# Reading a minibinder's interface with YciE, side chain by side chain

The target was YciE, a ferritin-like metal-binding protein from Cellulophaga. The site was a mostly helical face, where greasy residues such as L23, I30, F31, L46 and I54 mingled with polar ones such as Q24, H43 and T50, beside a loop that included L66 and H67.

Target sequence: MKHLTHLLEYQVKDLLDIELQLLQILPKIIFCAKDKYLLKLLHLHLQETTIQSIKIGQVGQVLEILHTTKTSEVMTSLIKQITLFLNKDIKSELKDAGIIAELQKIEYYKIACYDTALSYAKELKLTSITSLLNDTLNQVYEINESLTDLAENHMNKKAANKY

Starting binder, 88 residues: SRLEERFEALLEEYRARMREADDADELFDLVEEFLQGAHRAFSEAFEEASDDDDDERKEIAEYFRELIEEMFEYADEILEELRRRRRR

Predicted complex (target, then binder):
Amino acid sequence: MKHLTHLLEYQVKDLLDIELQLLQILPKIIFCAKDKYLLKLLHLHLQETTIQSIKIGQVGQVLEILHTTKTSEVMTSLIKQITLFLNKDIKSELKDAGIIAELQKIEYYKIACYDTALSYAKELKLTSITSLLNDTLNQVYEINESLTDLAENHMNKKAANKY
Amino acid sequence: SRLEERFEALLEEYRARMREADDADELFDLVEEFLQGAHRAFSEAFEEASDDDDDERKEIAEYFRELIEEMFEYADEILEELRRRRRR
């Protein structure tokens, strides 16, 4: 790597794969979830992740990066972790609460990657990329806020009742 | 299966349209339409599946995963072709 542009490209390669892996695992997460409010949020999350995938793809097109260029090792590890959690033989209320926690780990990782890419794009004065990254980052913050609200106002209480 | 047929039809339609895309903006519009259609098909199939039929729901999720992978691999092929045309 010889220039800040190469650091931006490195982050975008990761983000392309992060969003692809997330799109691929969300149906399995939906399969495992039972709470109706969680299921509604997960379907919305799948729809929002579709939008995020398109926006990061547009950034990749500007930078001439392909969706399948790179595998994110961190995302692969996070996917392995949630997959192992989904396979646990535990009560559905505990599983639903844990799904939110595992998803929030993924969303906080996405925030770190998007925020870093955004700071590079701003320094490089890449206006179209900056706009796309900022819109996507805001959407990721909103999804994460919804996950926190569901956990604190519903799911953790449901999971905590005498079990 | 009926879901498998629906996903294959969706993939065939969008591959054909993506092959005719003139630029990347048109390509990404098509990918977005495809993903919205795939999500609808997944949601409808998942809702129709019995809660007691974990194997059917698992199969639905696996078909969706494979469909997404195939679409993005194909989109990358088209992006490479569009880049080659632009450089000529």

The structures and binding effects described here may be plausible, but all are computed rather than measured. A script chose the binder's mutations, and each design was built on and compared with the best so far, the incumbent.

## Helix 3 and the target's loop

The first design was R65M/L79F. On the binder's helix 3, R65 had rested against target Q24, and L79 against target L66. The result was a large loss of predicted affinity. No reliable bound structure emerged, so either the missing charge or the bulkier ring could have been responsible.

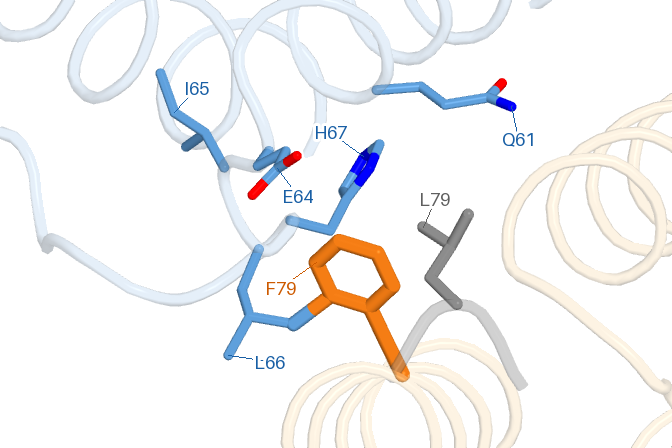
L79F near target Q61, L66 and H67, with the old side chain in gray, the new one in orange and target residues in blue. Only one of the repeated predictions is pictured each time, with dashes for its possible hydrogen bonds; the text follows the consensus of the predictions, so the two can differ.

F72E replaced a ring that lay against target L20 and H67. With this mutation, the binder was predicted to bind much worse, and its placement became uncertain. A charged carboxylate was probably a poor substitute for a hydrophobic surface beside leucine.

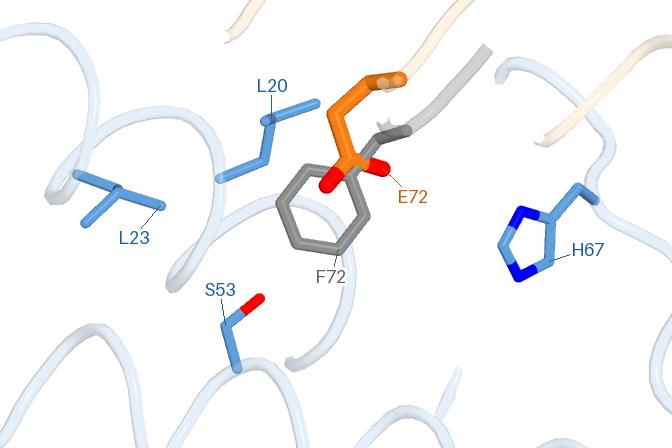
F72E with target L20, L23, S53 and H67.

D76N changed an aspartate that touched target L66 and hydrogen-bonded to target H67 and T68, including their backbone. The variant's modelled engagement faded sharply, leaving no dependable pose. Asparagine is nearly the same size but swaps an acceptor oxygen for a donor group, suggesting that the loop favored the carboxylate itself.

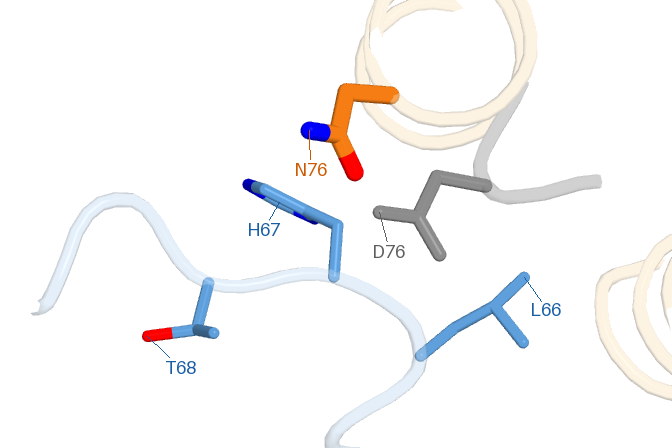
D76N with target L66, H67 and T68.

## Rings and their surroundings on helices 2 and 3

F42N altered a helix 2 ring nestled among target P27, I30, H43 and L46. Predicted affinity fell steeply, and the complex could not be modelled with confidence. A small polar amide presumably could not cover this largely greasy patch.

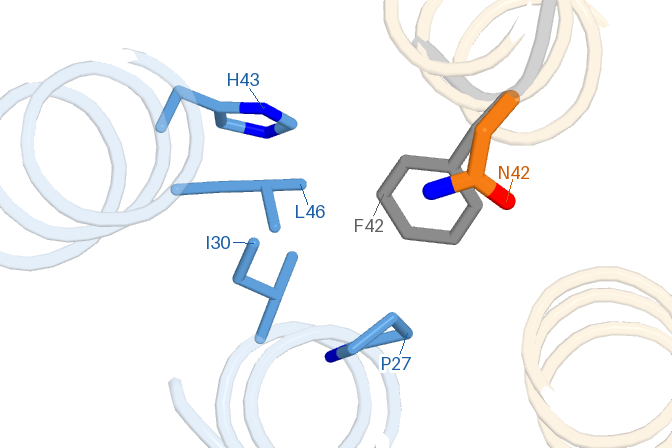
F42N, laid onto the earlier design's pose, with target P27, I30, H43 and L46.

F72L/E73D revisited the ring beside target L20 and H67 and shortened a glutamate that grazed target T68. The binder was expected to bind far worse with this pair, and it had no trustworthy pose. Taken with F72E, this hinted that the position needed a ring's size or shape as well as its hydrophobicity, although E73D may have contributed.

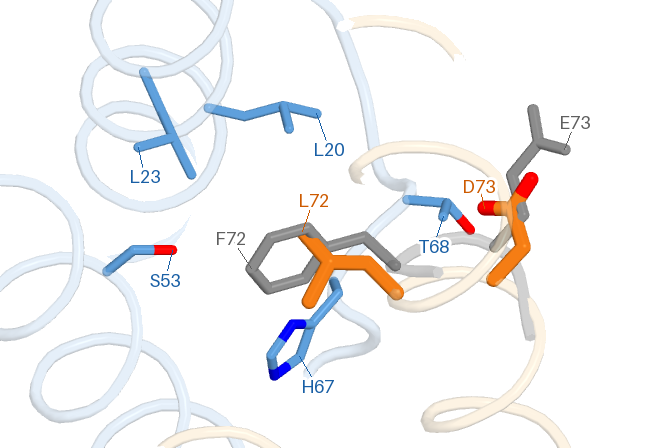
F72L/E73D with target L20, L23, S53, H67 and T68.

## The ends and middle of helix 3

L79A/R86N changed the leucine against target L66 and an arginine that formed a salt bridge with target E64. Predicted engagement weakened. A79 only brushed the target's L66, N86 found no lasting partner, and binder V31 left target I54. Lost packing and lost charge pairing were both plausible causes.

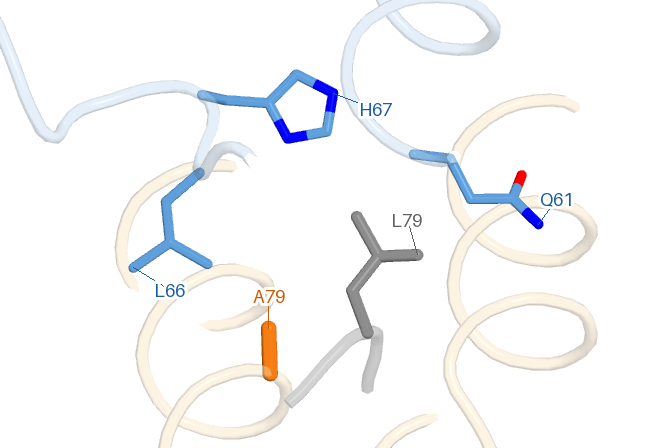
L79A with target Q61, L66 and H67.

D54V replaced a binder aspartate that had no persistent contact with the target. It brought a loss of predicted affinity and an uncertain pose. The contacts did not explain this, though valine's branched side chain is generally awkward in a helix.

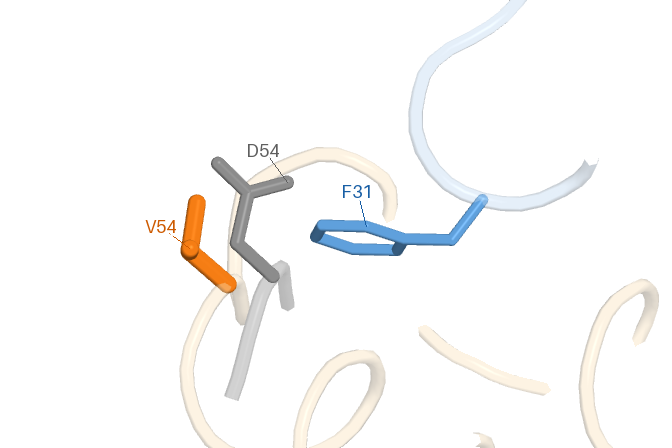
D54V with target F31.

R65I/D76G changed the arginine against target Q24 and the aspartate bonded to the target's loop. With both mutations, computed binding was much worse and no convincing complex formed. Glycine has no side chain to make those bonds and tends to loosen helices. That fitted the D76N result, but R65I's share remained unknown.

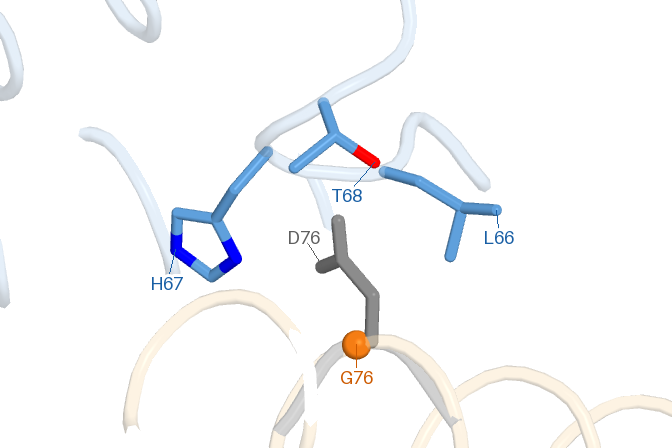
D76G, laid onto the earlier design's pose, with target L66, H67 and T68.

## Around target F31 and H43

F46Y/R57Y involved binder F46, which touched target I30 and F31, and binder R57, which touched that same F31. The variant's predicted hold on the target slackened. Y57 still reached target F31, but Y46 kept only target I30. The added hydroxyl at 46 may have suited this nonpolar spot poorly, though neither mutation was tested alone.

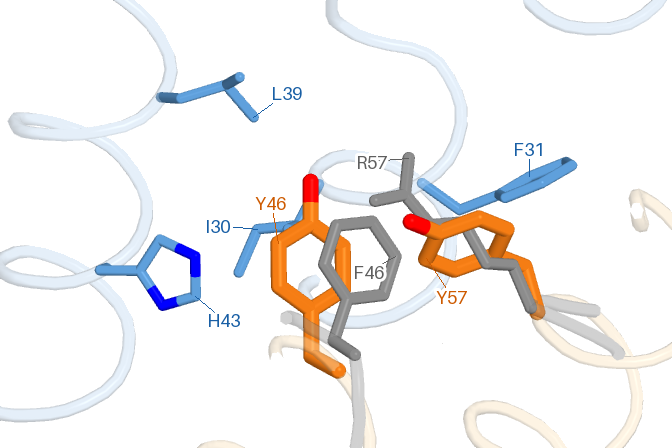
F46Y/R57Y with target I30, F31, L39 and H43.

V31K/F46I changed the binder valine against target I54 and the ring against target I30 and F31. Predicted affinity stayed about level, so the incumbent remained. I46 held only target F31, while K31 hydrogen-bonded to target H67, which lost its contact with binder F28 and a hydrogen bond with binder D76. The new bond may have offset the losses.

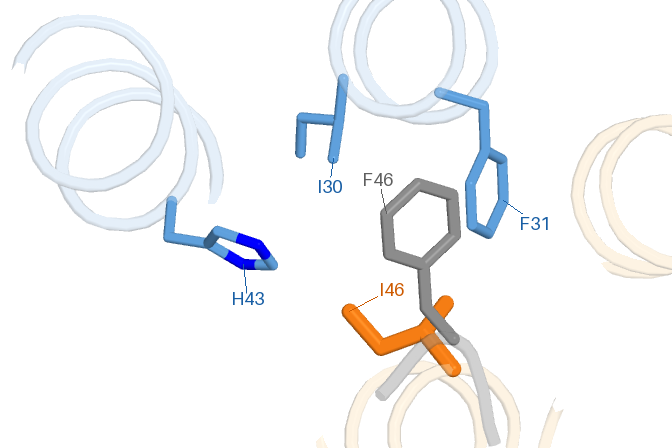
F46I with target I30, F31 and H43.

S43E/E47F replaced a binder serine that skimmed target H43 and a glutamate with no regular partner. With these mutations, the binder was predicted to bind better, and both were carried forward in a new incumbent. E43 lay against the target histidine and hydrogen-bonded to it, F47 made no consistent contact, and binder V31 slipped off target I54. Glutamate's longer reach offered a likely explanation, but the pair shared the credit.

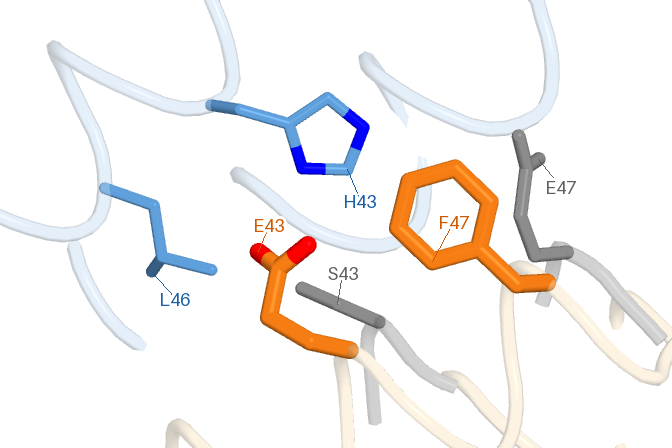
S43E/E47F with target H43 and L46.

## Helix 2 along target L46, T50 and I54

Q36R lengthened a binder residue that had stayed clear of the target. Modelled engagement faded. R36 reached target I54, binder D25 hydrogen-bonded to target Q61, and binder D54 and K58 met target F31. However, binder A24, F28 and L35 lost touch with target Q61, G57 and T50, respectively. The arginine may have nudged the binder into a poorer overall fit.

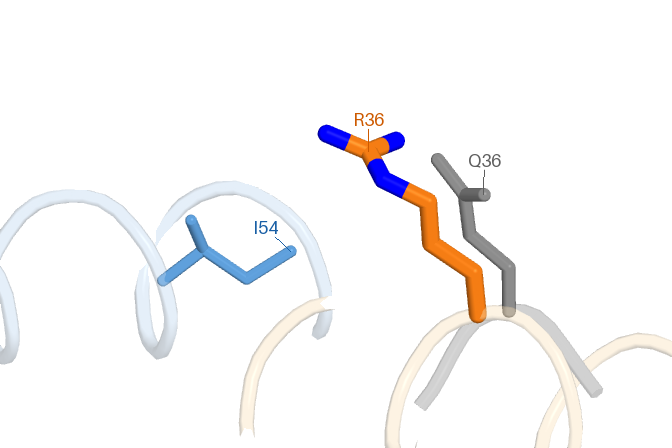
Q36R with target I54.

H39N/E43D changed a binder histidine against target L46 and Q47, along with the glutamate bonded to target H43. Predicted affinity was essentially unchanged, and the incumbent stayed. N39 kept target L46 and traded target Q47 for a hydrogen bond to target T50. D43 retained the histidine bond without the packing, and binder F46 gained target L39. Smaller polar side chains seemed adequate here, at least together.

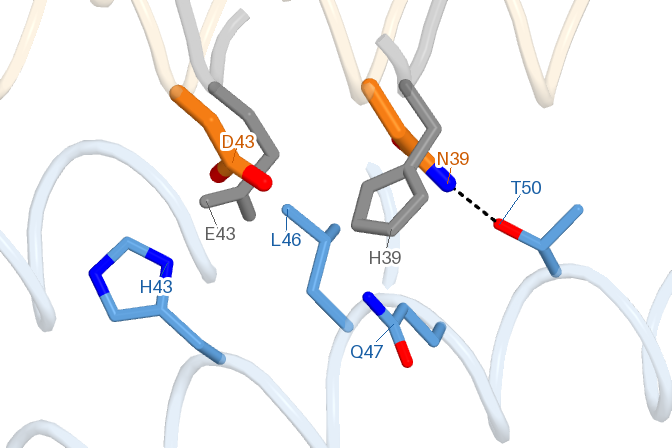
H39N/E43D with target H43, L46, Q47 and T50.

E32V/F42L altered a glutamate against target I54 and the ring that by then touched target P27, I30, F31 and L46. The binder was expected to bind much worse with this pair, and its position could not be settled. As with F42N, losing the broad aromatic face was a likely cause, although E32V could also have hurt.

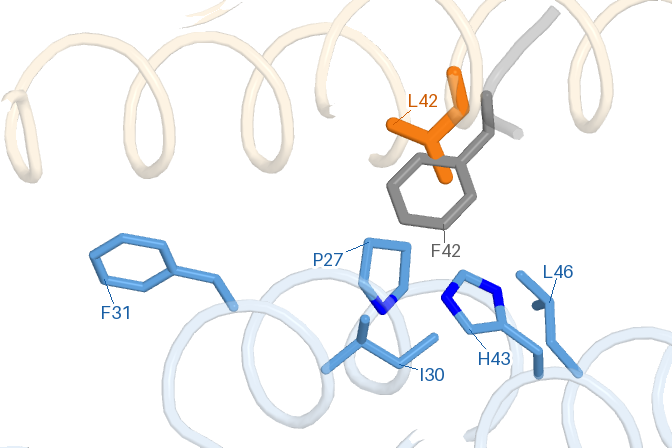
F42L with target P27, I30, F31, H43 and L46.

L35A trimmed a binder leucine that pressed on target T50 and I54. Predicted engagement intensified greatly, and this design became the incumbent. A35 hardly met target T50, yet binder F28 and V31 gained target I54, and binder H39 hydrogen-bonded to that threonine. In exchange, binder F42 left target P27 and F31, and binder E43 lost its hydrogen bond. The leucine had probably been a wedge, and removing its bulk let the neighbors settle.

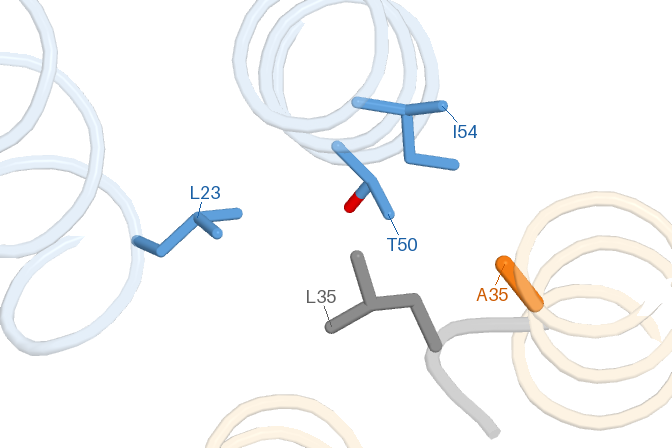
L35A with target L23, T50 and I54.

## Helix 2 beside target I30 and L39

F46I, on its own, replaced a ring that now spanned target I30, F31, L39 and H43. The outcome was a large drop in predicted affinity. I46 kept only target H43. Binder H39 lost target T50 and binder F28 lost target I54, while new contacts, including binder H39's bond to the backbone of target H43, apparently did not compensate. The earlier tolerance of F46I may have depended on V31K, or on the ring having had a smaller role then.

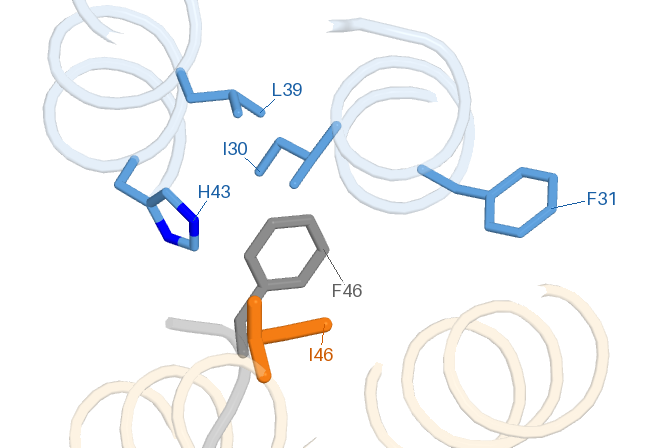
F46I with target I30, F31, L39 and H43.

## The whole interface

The best design overall was L35A/S43E/E47F, with a confidently modelled interface and far better predicted binding than the start.

Final binder: SRLEERFEALLEEYRARMREADDADELFDLVEEFAQGAHRAFEEAFFEASDDDDDERKEIAEYFRELIEEMFEYADEILEELRRRRRR

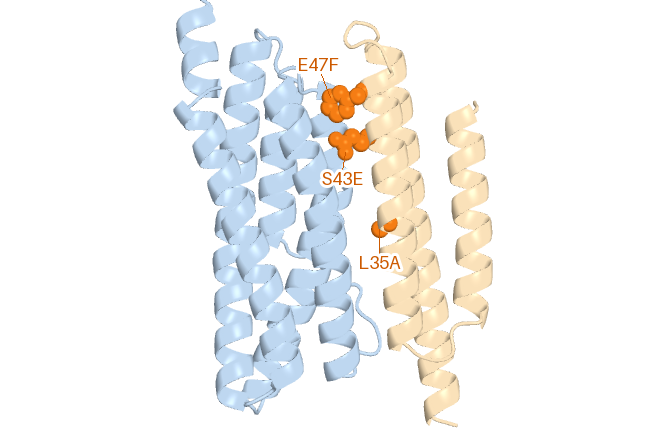
The final complex, with the target in pale blue, the binder in pale orange and the side chains that differ from the start as orange spheres.

The predictions favored phenylalanine at binder positions 42, 46 and 72. In the final model, F42 and F46 covered the patch around target I30 and H43, while F72 had moved onto target L23, T50, S53 and I54. Binder F28, never mutated, covered the stretch from target I54 to Q61. Among these large rings, position 35 did best with a small side chain.

Polar residues suited binder position 39, facing target T50, and an acid suited position 43, facing target H43. Glutamate there arrived with F47, which ultimately touched target L39 and H43. The predictions also favored keeping binder D54, which ended in a salt bridge with target K34, and D76, although its loop bonds were absent from the final model. Binder R65, bonded to target Q24, and L79 were changed only in pairs, so the case for them was weaker.

The changes to avoid, by these predictions, were shrinking the rings at 42, 46 and 72 or making them polar, neutralizing the aspartates at 54 and 76, and crowding target T50 and I54 with leucine at binder position 35 or arginine at 36.